# Editing a minibinder against phosphoribosylpyrophosphate synthetase

The target is phosphoribosylpyrophosphate synthetase: MNNNSKHEINKIEYYKNKGYTASYHLINNKLIDVDTKKEYTVKDVTIDEEYRYEGYSNPADLSILYILTMHDGTKGTILAAYGPSANIELTSFLNKCSSKKNT

The starting binder is: ESILVRTLRWLRSVLKRMEKAPLDEENYEFYVRRYERILGRIEEFKELYRYFSPEERREFRELLREFRRLERRLFGQ

Here is the predicted structure of the unmutated complex.
């Protein structure tokens, strides 16, 4: 049985092994590193990759995994799950960030 | 292309696959729930529409057309 929800977990672990160990929350239009509490604005963030996931058995499995490099060289990920209400602030923030896929 | 354009195209492709999928009593609720999640996203995109680029607006209108097709399939007979 193929379970798409496990693909994002595997991808997160793959990137952790490549040094993408930070995780972030969006608070007051800034990405906040959950461990260091360091703050990043739109100009500080580069999106290296993005991956889209669709679950087979759970409608909540529509999600996007973003792989990020910050201006100070730190690296991390953020998983944007599409729940009953989407997080429009995170989408607006990320839409303004630089992306390696566009170079 | 912006993240928003890629997201809009992705959601449209999800809707197209849902429209083509066979419906039965076992999977109908799954499709209704996914419809509801995409509707919520559409409502939030409407709040941003005045700030969209021309390409983003075109992609959003294409998404809405596909969404209405799915809506008719699920609820319109």
């Amino acid at each position: 049985m193929n379970n798409n929800s496990k693909h994002e977990i595997n991808k997160i672990e793959y990137y952790k092994n490549k040094g993408y160990t930070a995780s972030y929350h969006l608070i007051n239009n800034k990405l906040i590193d959950v461990d260091t509490k360091k703050e990043y604005t739109v100009k500080d963030v580069t999106i290296d990759e993005e991956y889209r996931y669709e679950g087979y058995s759970n409608p909540a499995d529509l999600s996007i995994l973003y792989i990020l490099t910050m201006h100070d060289g730190t690296k991390g990920t953020i998983l944007a799950a599409y729940g009953p209400s989407a997080n429009i602030e995170l989408t607006s923030f990320l839409n303004k960030c630089s992306s390696k896929k566009n170079t | 292309e912006s993240i928003l354009v890629r997201t809009l195209r992705w959601l449209r492709s999800v809707l197209k696959r849902m429209e083509k999928a066979p419906l039965d009593e076992e999977n109908y609720e799954f499709y209704v729930r996914r419809y509801e999640r995409i509707l919520g996203r559409i409502e939030e995109f409407k709040e941003l529409y005045r700030y969209f680029s021309p390409e983003e607006r075109r992609e959003f209108r294409e998404l809405l057309r596909e969404f209405r097709r799915l809506e008719r399939r699920l609820f319109g007979q």

Every structure and binding outcome here comes from prediction rather than measurement.

## Trp10→Tyr and Glu44→Ala

The sequence containing Trp10→Tyr and Glu44→Ala is predicted to bind far more loosely than the start. Originally, Trp10 in helix 1 rests against the target's Arg52, Leu62, Ile64 and Tyr82, while Glu44 in helix 2 hydrogen-bonds to the backbone of target Ala86. Both side chains shrink, no reliable pose emerges, and either edit could be responsible.

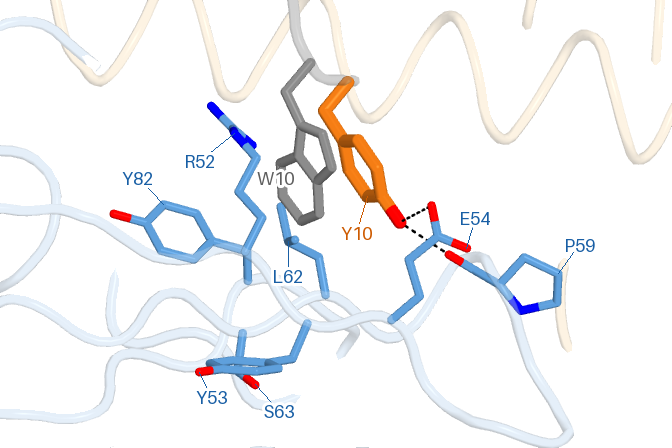
Trp10→Tyr near target Arg52, Leu62 and Tyr82, with the old side chain gray, the new one orange and target residues blue. Only one of the repeated predictions is pictured each time, with dashes for its possible hydrogen bonds; the text goes by what most predictions agree on, which may be fewer bonds.

## Glu1→Ser and Glu44→Asp

Computationally, the binder carrying Glu1→Ser and Glu44→Asp binds better than the start and becomes the current lead. Ser1 only grazes the target's tail. Asp44 gives up the backbone hydrogen bond but sits against target Ala86 and Ile88. Meanwhile, binder Arg6 and Arg41 gain hydrogen bonds to the target backbone at Lys101 and Gly83, respectively, which may explain the pair's advantage.

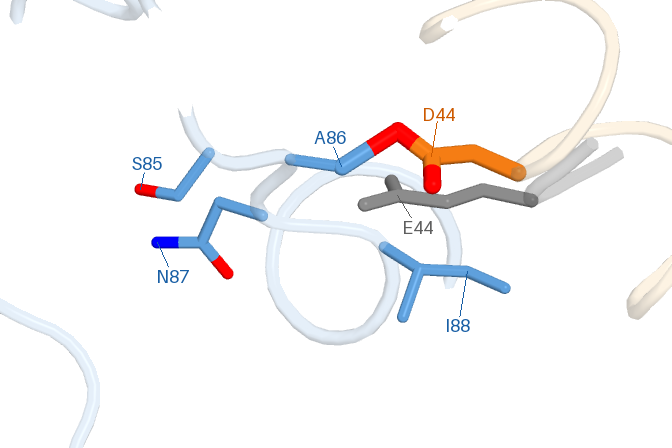
Glu44→Asp beside target Ala86 and Ile88.

## Arg34→Tyr and Glu56→Lys

Together, Arg34→Tyr and Glu56→Lys severely compromise predicted affinity. In the lead, Arg34 forms a salt bridge with target Glu54 and hydrogen-bonds to the following loop's backbone, while Glu56 in helix 3 bonds to target Asn95. Removing one charge and reversing the other could disrupt either site.

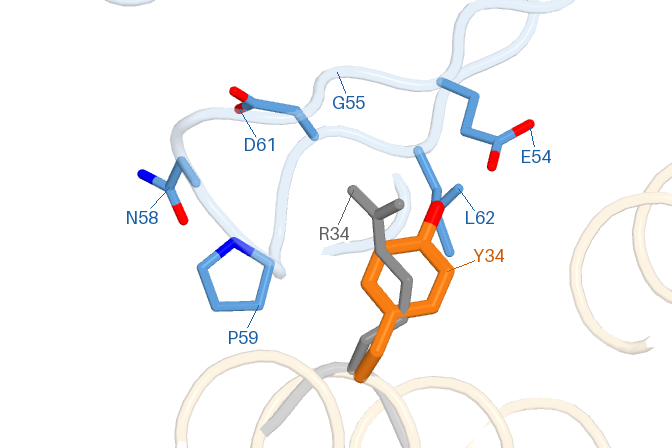
Arg34→Tyr laid onto the lead's pose, near target Glu54, Gly55 and Pro59.

## Asp44→Tyr

For the Asp44→Tyr candidate, we'd expect binding to be much weaker than the lead's. Aspartate fits against the target's Ala86 and Ile88, whereas tyrosine yields no convincing complex. An aromatic ring may be too bulky for that arrangement.

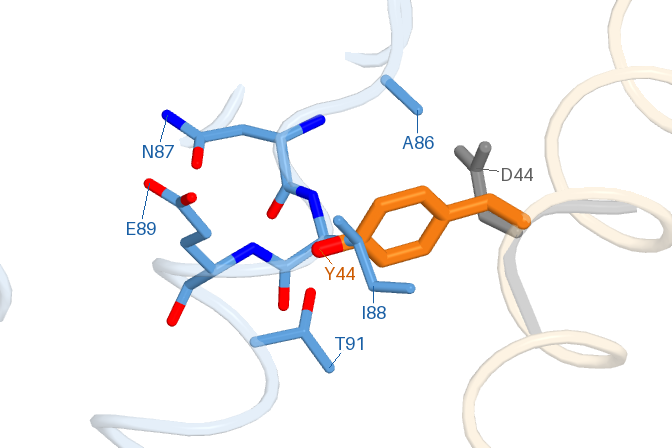
Asp44→Tyr laid onto the lead's pose, near target Ala86 and Ile88.

## Phe30→Asn and Asp44→Trp

Here is the call for Phe30→Asn with Asp44→Trp: predicted binding is down. The lead's Phe30 lies along the target loop from Tyr56 to Pro59, but Asn30 finds no lasting contact. The binder shifts, putting Trp44 against target Gly83 and Pro84 and taking its Trp10 off target Ile64. New contacts, including a salt bridge from binder Arg37 to target Glu54, apparently fail to compensate.

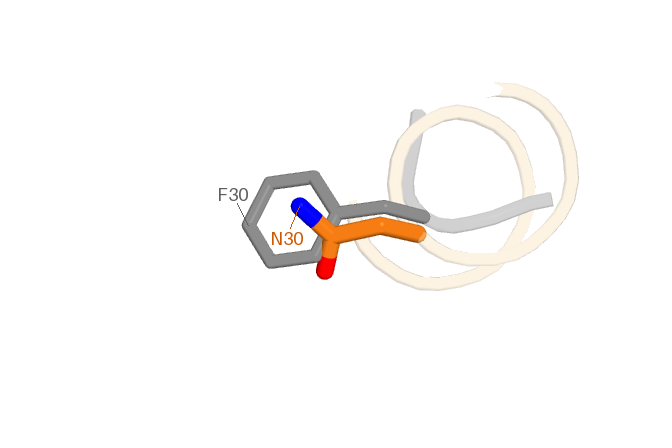
Phe30→Asn with the old binder laid onto the new pose and no target residue close enough to draw.

## Arg17→Glu and Glu56→Lys

Against the current lead, Arg17→Glu with Glu56→Lys is predicted to make a far poorer binder. Arg17 pairs with the target's Glu54, so a glutamate there would probably be repelled. Binder Glu56's hydrogen bond to target Asn95 is also at stake, so neither reversal can be singled out.

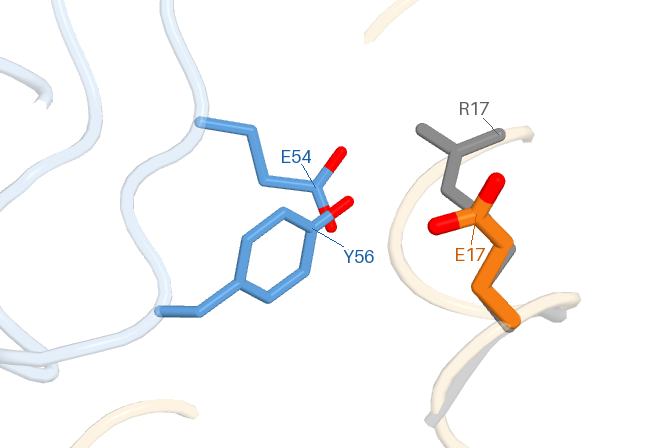
Arg17→Glu laid onto the lead's pose, near target Glu54 and Tyr56.

## Ser2→Asp and Arg6→Lys

The sequence containing Ser2→Asp and Arg6→Lys is predicted to bind much more loosely than the lead. Ser2 hardly meets the target, while Arg6 forms a salt bridge with target Glu50 and bonds to the backbone of target Lys101. Lysine keeps the charge with less hydrogen-bonding reach, but the pair cannot show whether that matters.

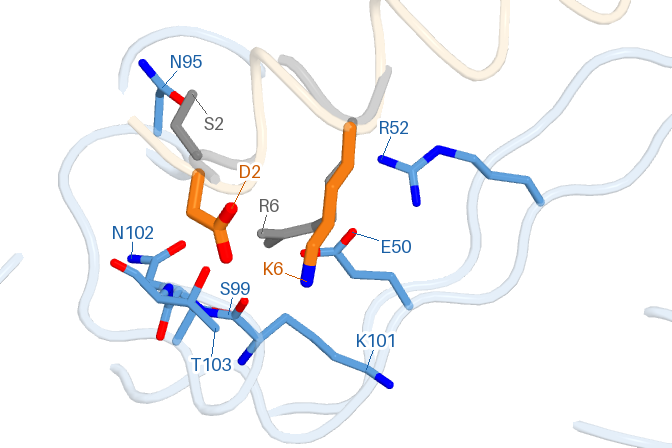
Ser2→Asp and Arg6→Lys laid onto the lead's pose, near target Glu50, Asn95 and Lys101.

## Ser2→Asp

Computationally, the binder carrying Ser2→Asp alone compares very unfavorably with the lead. This edit is therefore enough to account for the previous loss, leaving Arg6→Lys unjudged. Ser2's faint contacts with target Asn95 and Asn102 don't explain so large an effect.

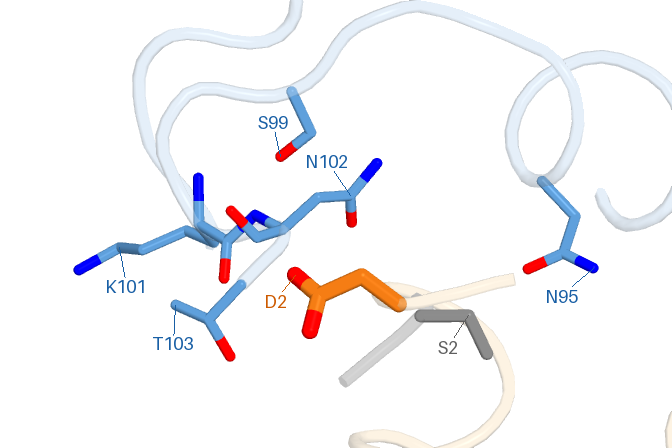
Ser2→Asp laid onto the lead's pose, near target Asn95 and Asn102.

## Ile3→Val

The Ile3→Val edit boosts predicted affinity and joins the lead. Valine loses touch with target Ile47 but keeps target Tyr66, Leu94 and the backbone hydrogen bond to Asn95. It now also nestles against Asn95, to which binder Ser2 gains a hydrogen bond. The smaller hydrophobic side chain may let the start of helix 1 seat more snugly.

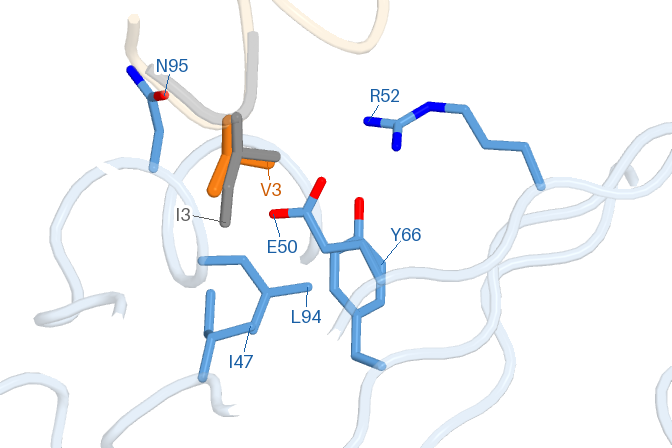
Ile3→Val among target Ile47, Tyr66, Leu94 and Asn95.

## Thr7→Lys and Arg37→Ile

For the candidate with Thr7→Lys and Arg37→Ile, we'd expect far weaker binding than the lead's. Thr7 touches the target's Ile64, and Arg37 leans on its Tyr82. A charge beside hydrophobic Ile64 could be costly, as could losing arginine's reach, but there is no dependable pose to inspect.

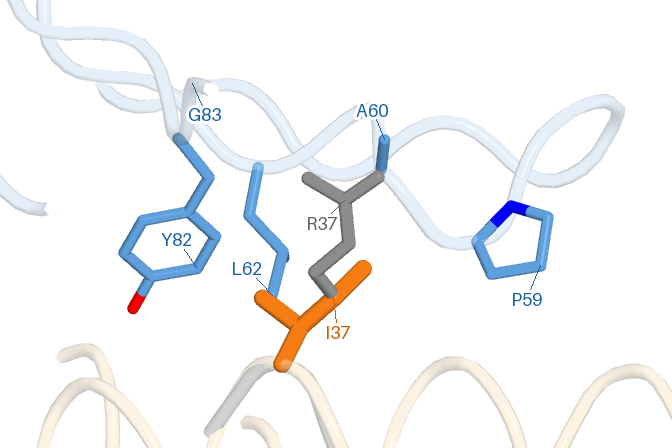
Arg37→Ile laid onto the lead's pose, near target Ala60, Tyr82 and Gly83.

## Thr7→Glu and Trp10→Asp

The call for Thr7→Glu with Trp10→Asp: predicted binding is sharply down. Both original residues contact target Ile64, and Trp10 also covers target Arg52 and Leu62. Carboxylates likely make poor partners for this largely hydrophobic patch, since burying them means stripping away their water.

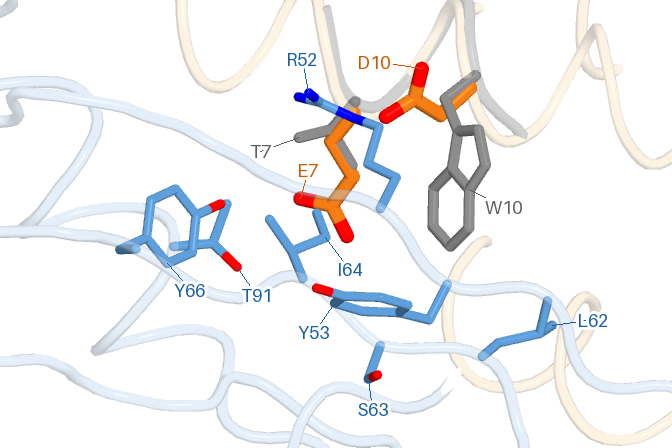
Thr7→Glu and Trp10→Asp laid onto the lead's pose, near target Arg52, Leu62 and Ile64.

## Phe30→Leu and Arg33→Gln

Against the current lead, Phe30→Leu with Arg33→Gln is predicted to leave a much poorer binder. Phe30 lies against the target's Tyr56, Asn58 and Pro59, and Arg33 meets the same proline. Aromatic rings often stack well on proline, so leucine may be an inadequate substitute, though shortening Arg33 could also matter.

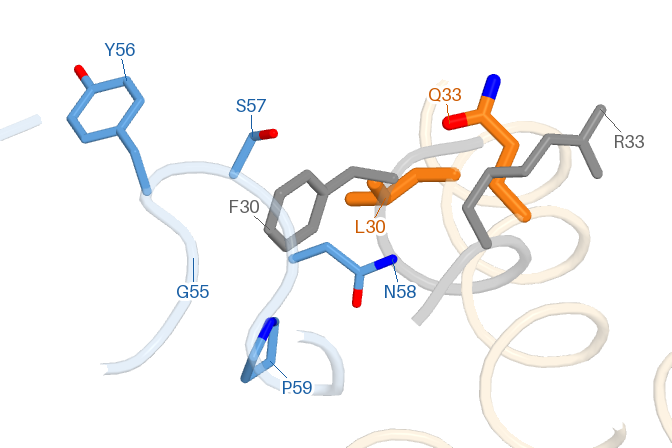
Phe30→Leu and Arg33→Gln beside target Tyr56, Asn58 and Pro59.

## Thr7→Gln

The sequence containing Thr7→Gln is predicted to bind more tightly and takes the lead. Glutamine keeps the contact with target Ile64 and reaches target Tyr82 and Thr91 with hydrogen bonds. Binder Trp10 gains a hydrogen bond to target Glu54, although binder Arg34 loses its salt bridge there. Length and polarity without charge seem to suit position 7.

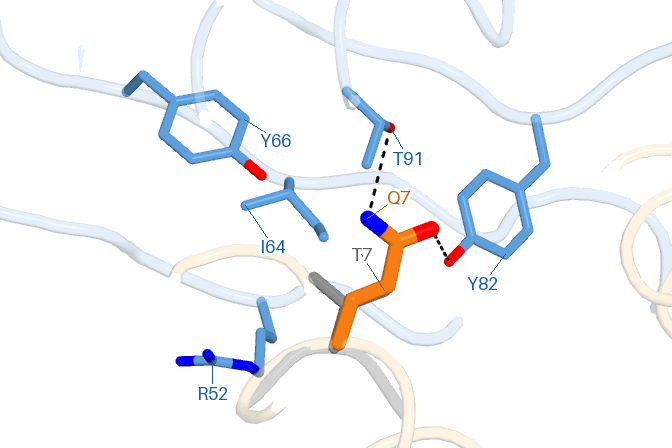
Thr7→Gln among target Ile64, Tyr82 and Thr91.

## Ser1→Trp and Trp10→Glu

Combining Ser1→Trp with Trp10→Glu badly compromises predicted affinity. Ser1 merely brushes the target's tail, whereas Trp10 spans target Arg52, Glu54, Leu62, Ile64 and Tyr82. Swapping that ring for an acid beside Glu54 is the likelier problem, but the edits are not separated here.

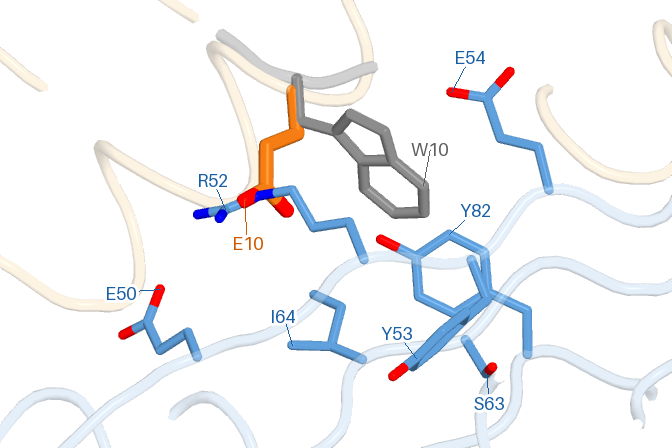
Trp10→Glu laid onto the lead's pose, near target Arg52, Glu54 and Ile64.

## Gly40→Glu and Leu48→Ile

Computationally, the binder carrying Gly40→Glu and Leu48→Ile compares favorably with the lead, and both edits are kept. Position 40 has no persistent target contact before or after, and Ile48 meets target Ile88 as leucine did, so the contacts don't explain the gain. Replacing a flexible glycine might steady helix 2.

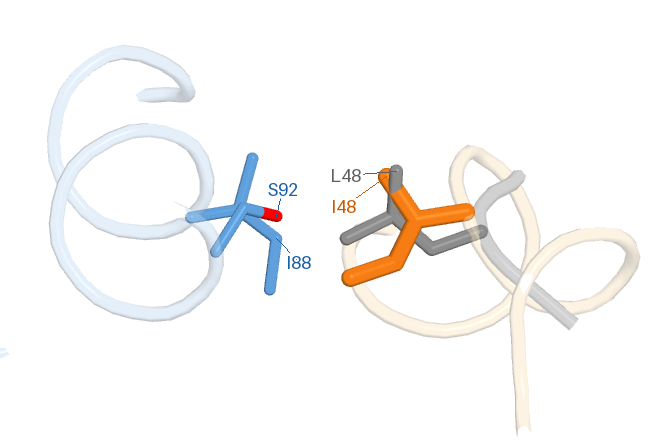
Leu48→Ile beside target Ile88 and Ser92.

## Trp10→Arg

The Trp10→Arg edit greatly reduces predicted affinity. Tryptophan covers the target's Leu62, Ile64 and Tyr82 while hydrogen-bonding to its Glu54. Arginine probably cannot replace that broad nonpolar face, and it would bring positive charge near target Arg52. This time the loss traces to position 10 alone.

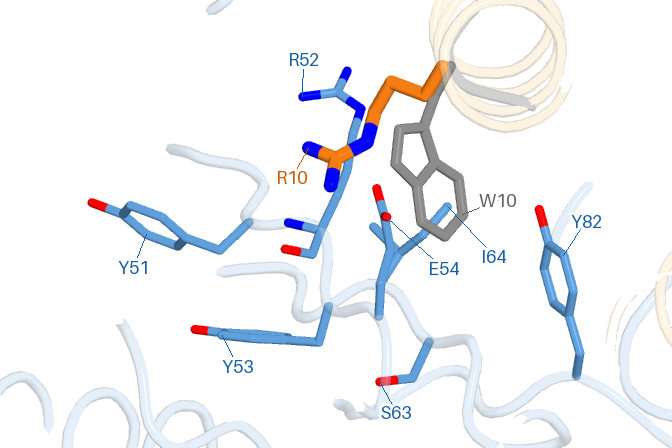
Trp10→Arg laid onto the lead's pose, near target Arg52, Glu54 and Tyr82.

## Val14→Ile and Asp44→Gln

For the candidate with Val14→Ile and Asp44→Gln, we'd expect stronger binding than the lead's, so both edits stay. Ile14 rests on target Glu54 as valine did. Gln44 keeps target Ile88 and adds a hydrogen bond to the backbone of target Gly83, while binder Glu40 now meets target Pro84. These gains may outweigh losses such as binder Gln7's bond to target Thr91, though neither edit earns sole credit.

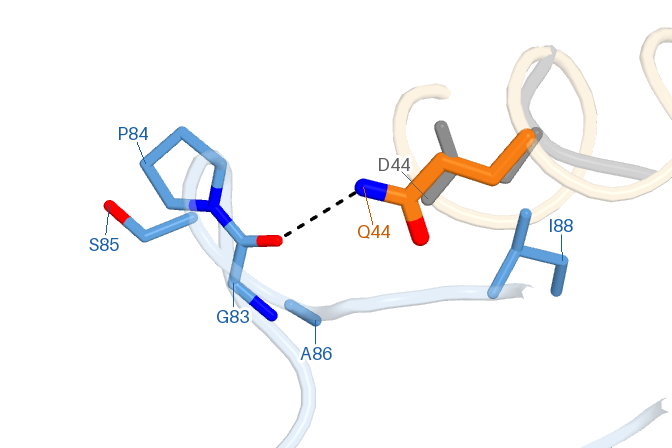
Asp44→Gln beside target Gly83, Pro84 and Ile88.

## The resulting design

The best design carries Glu1→Ser, Ile3→Val, Thr7→Gln, Val14→Ile, Gly40→Glu, Glu44→Gln (by way of Asp) and Leu48→Ile. It is predicted to bind far better than the start, with a confidently modelled interface.

Its sequence is: SSVLVRQLRWLRSILKRMEKAPLDEENYEFYVRRYERILERIEQFKEIYRYFSPEERREFRELLREFRRLERRLFGQ

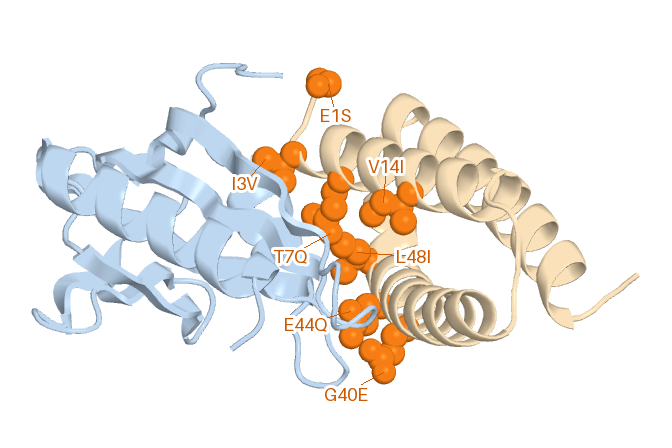
The final complex, with the target pale blue, the binder pale orange and side chains that differ from the start as orange spheres.

## What this target wants

On binder helix 1, the predictions favor a compact hydrophobic valine at position 3 against target Tyr66 and Leu94, a neutral glutamine at 7 reaching target Tyr82, and tryptophan at 10 over target Leu62 and Ile64. Every lead also keeps Arg6 and Arg17, opposite the target's acidic Glu50 and Glu54.

On helix 2, the favored designs retain aromatic Phe30 with Arg33 and Arg34 around target Pro59, and Arg37 by target Tyr82, although these were only changed in paired edits. Near target Ile88, the best design uses a slender polar side chain at 44 and a hydrophobic one at 48.

The predictions argue directly against aspartate at binder position 2, arginine at 10 and tyrosine at 44. With less certainty, because the edits came in pairs, they also disfavor other replacements for Trp10, a charge at 7, tryptophan at 44 and charge reversals at 17 or 56.